Nanobody design against a Holdemanella winged helix-turn-helix domain-containing protein

Target sequence: MLKENIVDDSYLQFQDILLNKKEETLSCKNIKYQLSKYECSILSLLIRSELNTVPIWLVIEKVWQNMVDVDVKTVSLYISYVNRKLKALDSKAYIKFDEENIELCVNI

Starting nanobody, numbered sequentially rather than by an antibody scheme: QVQLVESGGGLVQAGGSLRLSCAASGRTARLLLMAWFRQAPGKEREFVAAVLKSGSTKYADSVKGRFTISRDNAKNTVFLQMNSLKPEDTAVYYCAASTRYRLRSSEGYYDYWGQGTQVTVSS

Predicted complex (target, then binder):
Amino acid sequence: MLKENIVDDSYLQFQDILLNKKEETLSCKNIKYQLSKYECSILSLLIRSELNTVPIWLVIEKVWQNMVDVDVKTVSLYISYVNRKLKALDSKAYIKFDEENIELCVNI
Amino acid sequence: QVQLVESGGGLVQAGGSLRLSCAASGRTARLLLMAWFRQAPGKEREFVAAVLKSGSTKYADSVKGRFTISRDNAKNTVFLQMNSLKPEDTAVYYCAASTRYRLRSSEGYYDYWGQGTQVTVSS
């Protein structure tokens, strides 16, 4: 049987967290939480973005595409969901939100 | 709180051009959609054009090809370049904004409104 995952980019890592895009799970220190589709997309976009920073309008465009009437409050709600899961995992990572950008950051 | 202030209105001859500006102040980062509406005397307010923060636009059929909407996100300003003006373009032009990220022509979609600027096109 061939090694199918030799060049597997299903996993993204940032500091002490591991995102599995295929399973849509977030893990830290052997603890794993399931993510919603949007939560997973937000984290994936942040981890892959330069300086781990993305403007809000681009988050909406990439995560929700053009199919829904989404505003800054909707993004803020999902950021709060991800942050609660990061805190429950006892991760050093958190998402900083202002009304212009989101940024994946580390507590020191 | 958001405030919108229009400028650039005036009297112009048919076939002429005007450029309207709308300056936004306050919590402007959340203004993901900005638009122009207009209201002629005795008529309902109608959609003219809208622009998303990305630069994507929508136009009413009556102005397509003559008017251009644009925005400067750094200055929180939206513009309406109006060319080939006709007497039927005479109206009060209103700047509007929404915190939602979708091009929409319904005035109920917009949460913030300016006071308007008069455009008069003489024959």
């Amino acid at each position: 049987m061939l090694k199918e995952n030799i060049v597997d980019d299903s996993y993204l890592q940032f500091q002490d967290i591991l995102l599995n895009k295929k399973e849509e799970t977030l893990s830290c220190k052997n603890i794993k939480y399931q993510l919603s589709k949007y939560e997973c997309s937000i984290l994936s976009l942040l981890i892959r973005s330069e300086l781990n920073t993305v403007p809000i309008w681009l988050v909406i465009e990439k995560v929700w595409q053009n199919m829904v009437d989404v505003d800054v409050k909707t993004v803020s709600l999902y950021i709060s969901y991800v942050n609660r899961k990061l805190k429950a995992l006892d991760s050093k990572a958190y998402i900083k939100f202002d009304e212009e950008n989101i940024e994946l950051c580390v507590n020191i | 709180q958001v405030q919108l202030v229009e400028s650039g209105g005036g009297l112009v001859q048919a076939g002429g051009s005007l450029r309207l500006s709308c300056a936004a102040s306050g919590r402007t980062a959340r203004l993901l959609l900005m638009a122009w509406f207009r209201q002629a005397p005795g008529k309902e307010r109608e959609f003219v054009a809208a622009v998303l923060k990305s630069g994507s636009t929508k136009y009413a059929d009556s102005v397509k090809g003559r008017f251009t909407i644009s925005r400067d996100n750094a200055k929180n300003t939206v513009f309406l370049q109006m060319n080939s003006l006709k007497p039927e373009d005479t109206a009060v032009y209103y700047c509007a904004a929404s915190t939602r990220y979708r091009l929409r022509s319904s005035e109920g979609y917009y949460d913030y409104w300016g006071q308007g600027t008069q455009v008069t096109v003489s024959s």

Every structure and binding outcome here is a computed prediction, and nothing has been measured.

Round 1. The change is Y101L in CDR3, where the tyrosine rests against target W57, I60 and E61 and shares a backbone hydrogen bond with V70. Predicted affinity for the target: greatly worsened. The starting design remains the running best, as the variant cannot be placed reliably. Leucine is hydrophobic too, but probably cannot cover this helical patch as a broad aromatic ring does.

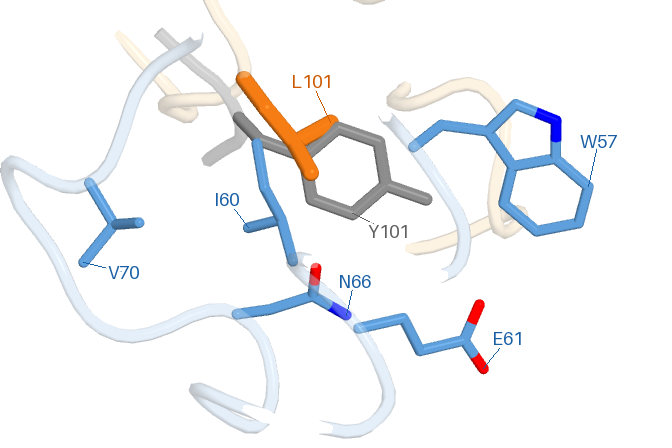
Y101L, with the old side chain in gray, the new one in orange, and target W57, I60, E61 and V70 in blue. Only one of the repeated predictions is pictured each time, with dashes for its possible hydrogen bonds; some don't hold up in repeat predictions, and the text doesn't count them.

Round 2. R30T/S56R/R100K alters all three CDRs. Binder R30 touches target V72 and forms a salt bridge with E99, S56 has no steady partner, and R100 lies against target D71. In terms of predicted binding, the combination makes the binder superior to the running best, and it is carried forward. T30 still touches V72 and E99, R56 pairs with target E61, and K100 shifts to target D69. The new charge pair may help, although the three effects are not separated.

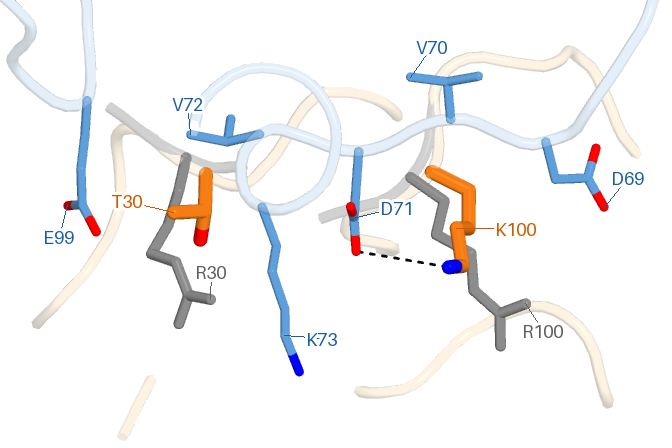
R30T and R100K beside target D69, D71, V72 and E99.

Round 3. T30N/Y101I/R102E replaces the CDR1 threonine on target V72 and E99, the tyrosine that now also hydrogen-bonds to target E61, and a CDR3 arginine paired with target D69. Against the target, this form is predicted to perform far worse than the running best. No dependable binding mode emerges. Losing the ring and putting an acid near D69 are both plausible causes.

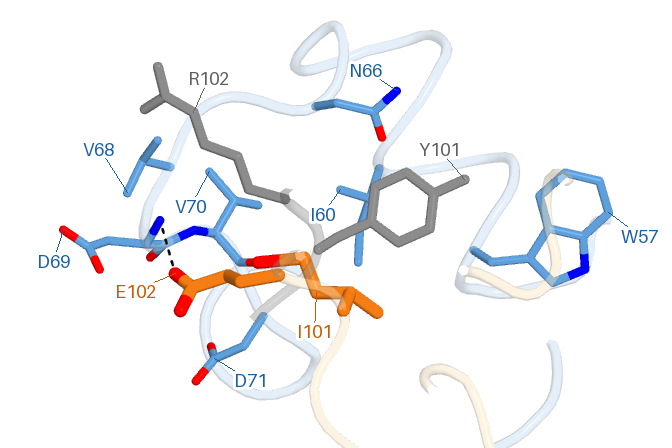
Y101I and R102E with target W57, I60, D69 and V70.

Round 4. Y101K puts a flexible, positive side chain in place of the ring that meets target W57, I60 and E61. In this model, it appears to leave the binder much worse at binding the target. The complex is uncertain, suggesting that possible attraction to E61 cannot replace aromatic packing.

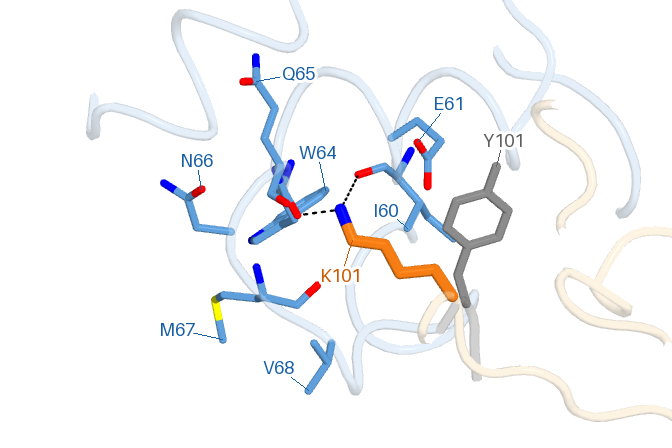
Y101K near target I60, E61, W64 and M67.

Round 5. T30M/L32Y/K53Y changes two CDR1 residues that touch target V72, with T30 also reaching E99, and a CDR2 lysine lying against target W57. Expected affinity for the target: sharply reduced. The variant finds no convincing position. Larger side chains may crowd V72, but no single change can be blamed.

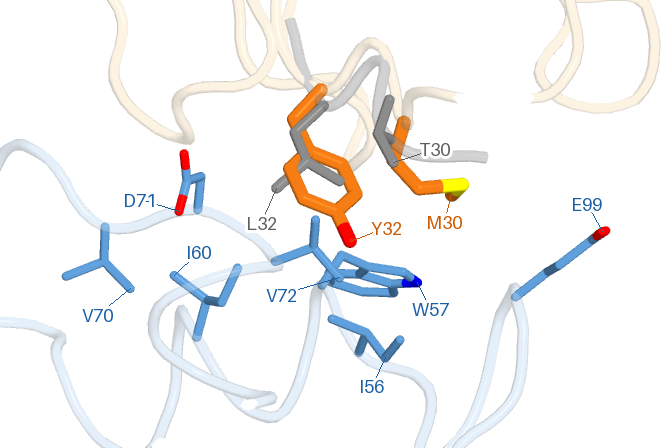
T30M and L32Y with target W57, I60, V72 and E99.

Round 6. T30W/L32F/S54E places aromatics at the same two CDR1 positions by target V72, and an acid at the CDR2 serine touching target W57. For modelled binding, this makes the binder far inferior to the running best. Its placement is too doubtful to assign contacts. Crowding could contribute, as could added negative charge facing an acidic surface.

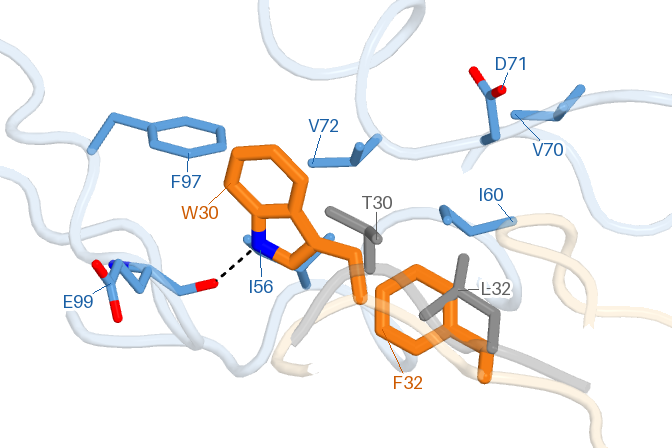
T30W and L32F among target I56, V72, F97 and E99.

Round 7. The changes are A29S/T30S/K100R. In CDR1, A29 touches target E99 and T30 touches both V72 and E99, while CDR3's K100 meets target D69. The new form is predicted to perform worse than the running best. S29 hydrogen-bonds to the E99 backbone and reaches target E100, but S30 keeps only V72, and R100 merely grazes the target loop. Binder R102 gains packing against D69, yet the salt bridges from binder R27 to E99 and R56 to E61 disappear. Those losses may outweigh the gains.

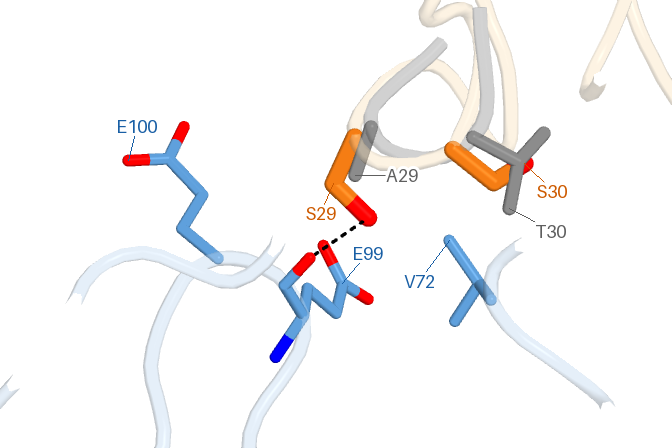
A29S and T30S next to target V72, E99 and E100.

Round 8. S105T adds a methyl group to a CDR3 residue with no consistent target contact. In this model, the binder appears about as good at binding as before, and the running best keeps its serine. Threonine finds no steady partner either, which probably explains the indifference.

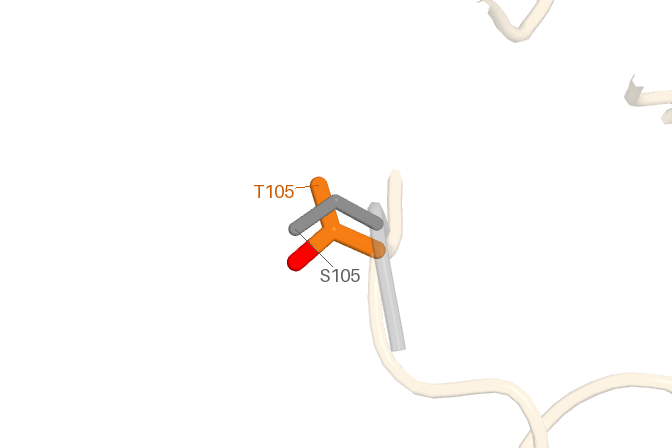
S105T, with no target residue close enough to be drawn.

Round 9. A29R/R56Y/Y101I replaces the alanine against target E99, the CDR2 arginine paired with target E61, and the tyrosine on target W57 and I60. Computed affinity for the target: much lower. No trustworthy complex results. The other Y101 replacements make loss of that ring a likely cause, leaving the effect of A29R unknown.

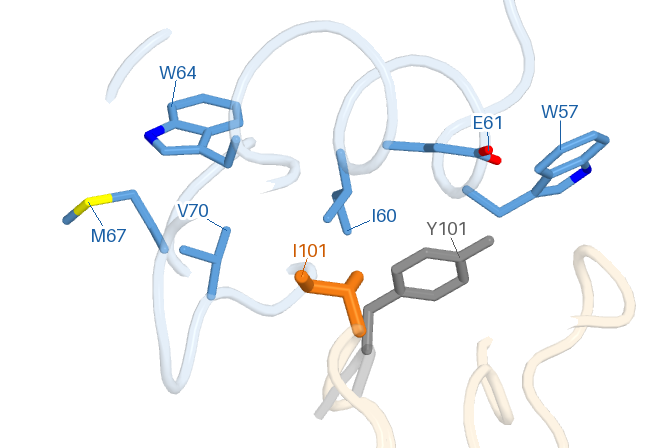
Y101I with target W57, I60, E61 and V70.

Round 10. S54G removes the small CDR2 side chain that sits against target W57. In terms of predicted binding, it makes the binder superior to the running best, and it is kept. G54 only brushes W57, while binder K100 gains contact with target D71 and binder T30 loses target E99. These contacts do not clearly explain the gain, though glycine may let the loop settle more comfortably.

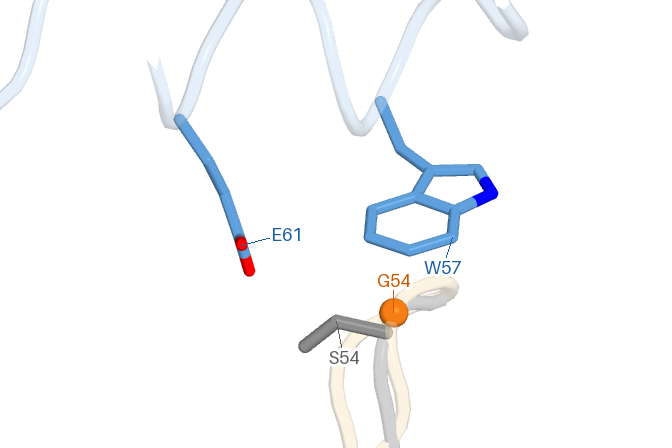
S54G beside target W57 and E61.

Round 11. R56Y, now on its own, exchanges the CDR2 arginine that forms a salt bridge with target E61. Against the target, this form is expected to perform worse than the running best, so R56 stays. Tyrosine still touches E61 but carries no charge, suggesting that electrostatic attraction is worth more here than contact alone.

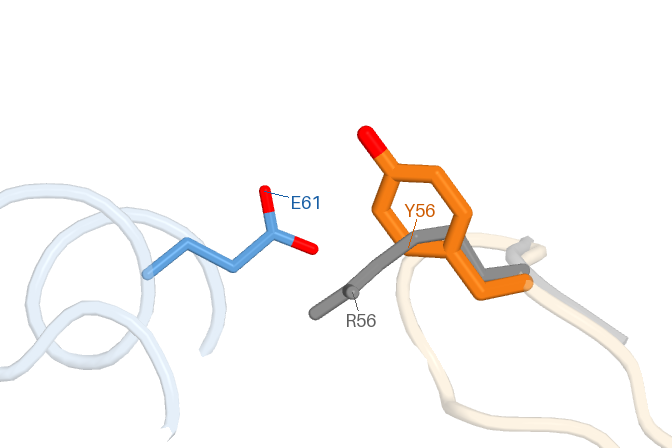
R56Y next to target E61.

Round 12. The changes are A29S/R104K/Y109S. Binder A29 lies against target E99 and E100. In CDR3, R104 currently has no stable contact and Y109 touches target D69. In this model, the set appears to leave the binder better at binding, and it becomes the running best. S29 keeps both contacts and adds a hydrogen bond to E99, K104 forms a salt bridge with D69, and S109 has no lasting partner. The new polar bonds plausibly repay the lost tyrosine contact, but A29S also features in the round 7 setback and cannot take the credit alone.

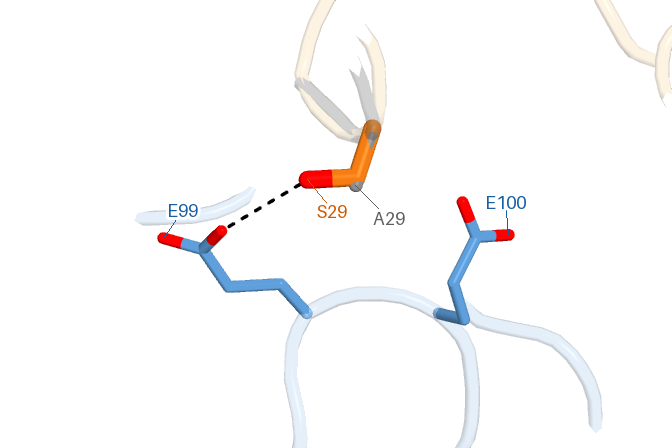
A29S with target E99 and E100.

Round 13. L32R introduces a charge at the CDR1 leucine nestled against target D71 and V72. Predicted affinity for the target: severely worsened. The binder no longer docks in a credible way. Despite the nearby acid, this position seems to need a compact hydrophobic side chain against V72.

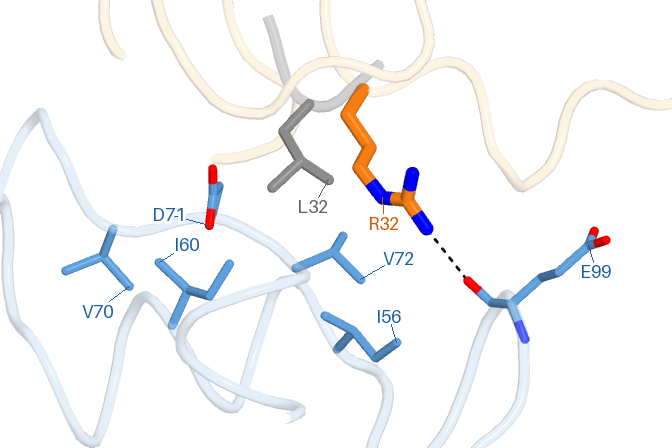
L32R among target I56, I60, D71 and V72.

Round 14. R27S/T99Y/R102Y replaces the CDR1 arginine paired with target E99, a CDR3 threonine that skims target V70, D71 and V72, and the arginine paired with target D69. In computed binding, this makes the binder far inferior to the running best. S27 has no steady contact, Y99 remains marginal, and Y102 only grazes target N66 and M67. Binder L32 also loses D71 and V72. Giving up the salt bridges together with that packing probably accounts for the drop.

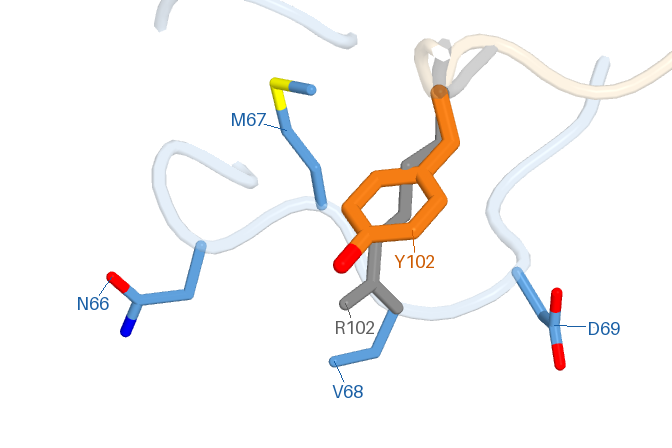
R102Y beside target N66, M67, V68 and D69.

Round 15. T30Y/K100N/Y101L changes the threonine on target V72, the lysine that touches target D69 and pairs with D71, and the tyrosine on target W57, I60 and E61. This form is predicted to perform far worse than the running best. Its bound position is unresolved. Y101L alone has a similar effect in round 1, so little can be inferred about the other two changes.

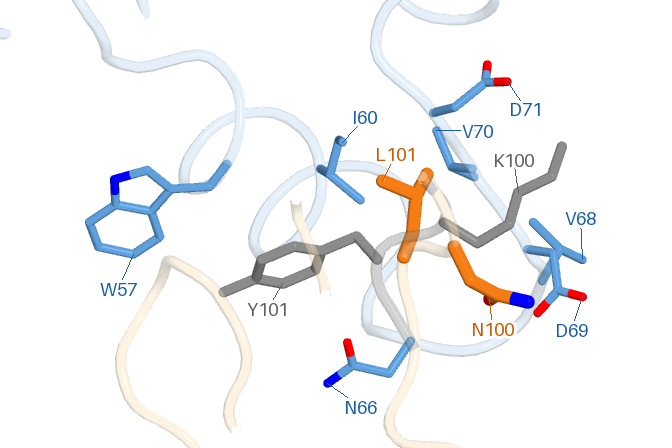
K100N and Y101L laid onto the earlier design's pose, with target W57, I60, D69 and D71.

Round 16. L32F/T99S/R102H alters the leucine on target D71 and V72, the threonine lightly touching that stretch, and the arginine paired with target D69. In this model, it appears to leave the binder much worse at binding. F32 reaches target I56, W57, I60 and V72, S99 scarcely meets D71, and H102 rests on target V68 instead of pairing with D69. Binder S29 loses its hydrogen bond to target E99, and binder K104 its salt bridge to D69. The wider hydrophobic contact apparently does not make up for these polar losses.

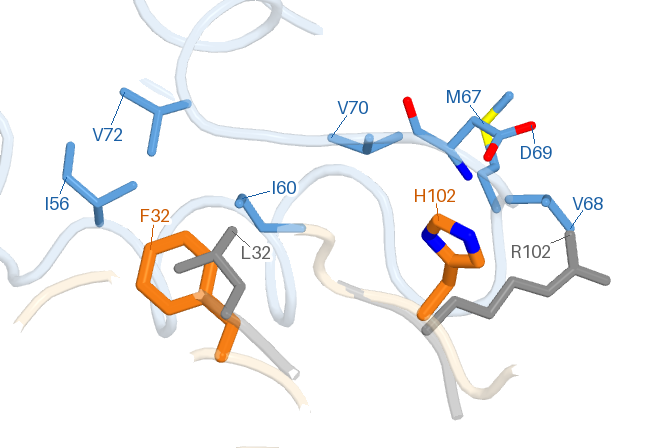
L32F and R102H with target I56, I60, V68, D69 and V72.

The best design overall comes from round 12. It carries A29S/R30T/S54G/S56R/R100K/R104K/Y109S and is predicted to bind far better than the start, with a confidently modelled interface.

Final sequence: QVQLVESGGGLVQAGGSLRLSCAASGRTSTLLLMAWFRQAPGKEREFVAAVLKGGRTKYADSVKGRFTISRDNAKNTVFLQMNSLKPEDTAVYYCAASTKYRLKSSEGSYDYWGQGTQVTVSS

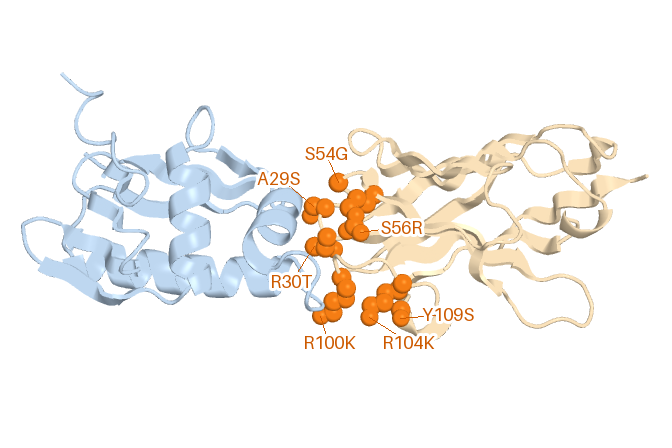
The final complex, with the target in pale blue, the binder in pale orange and side chains that differ from the start as orange spheres.

The predictions favor a binder with two packing anchors. Y101 covers target W57, I60 and E61, hydrogen-bonds to E61 and pairs its backbone with V70. L32 supplies a moderately sized hydrophobic side chain against target D71 and V72.

Around these anchors, they favor positive side chains facing the target's acidic loops: binder R102 and K104 at D69, K100 at D71, R27 at E99, and K53 at E100, with K53 also lying on W57. Arginine is preferred to tyrosine at binder position 56, although its salt bridge to E61 is not a steady feature of the final complex. Glycine is preferred to serine at 54. The small polar S29 and T30 fit beside target E99 and V72 respectively, though both are tested only in combinations.

The predictions argue against leucine or lysine at binder position 101 and arginine at 32, each very costly alone. Combinations that put isoleucine at 101, place an aromatic at 32 or remove R102 also fare far worse. Positive charge seems useful where it reaches an acid without displacing either anchor.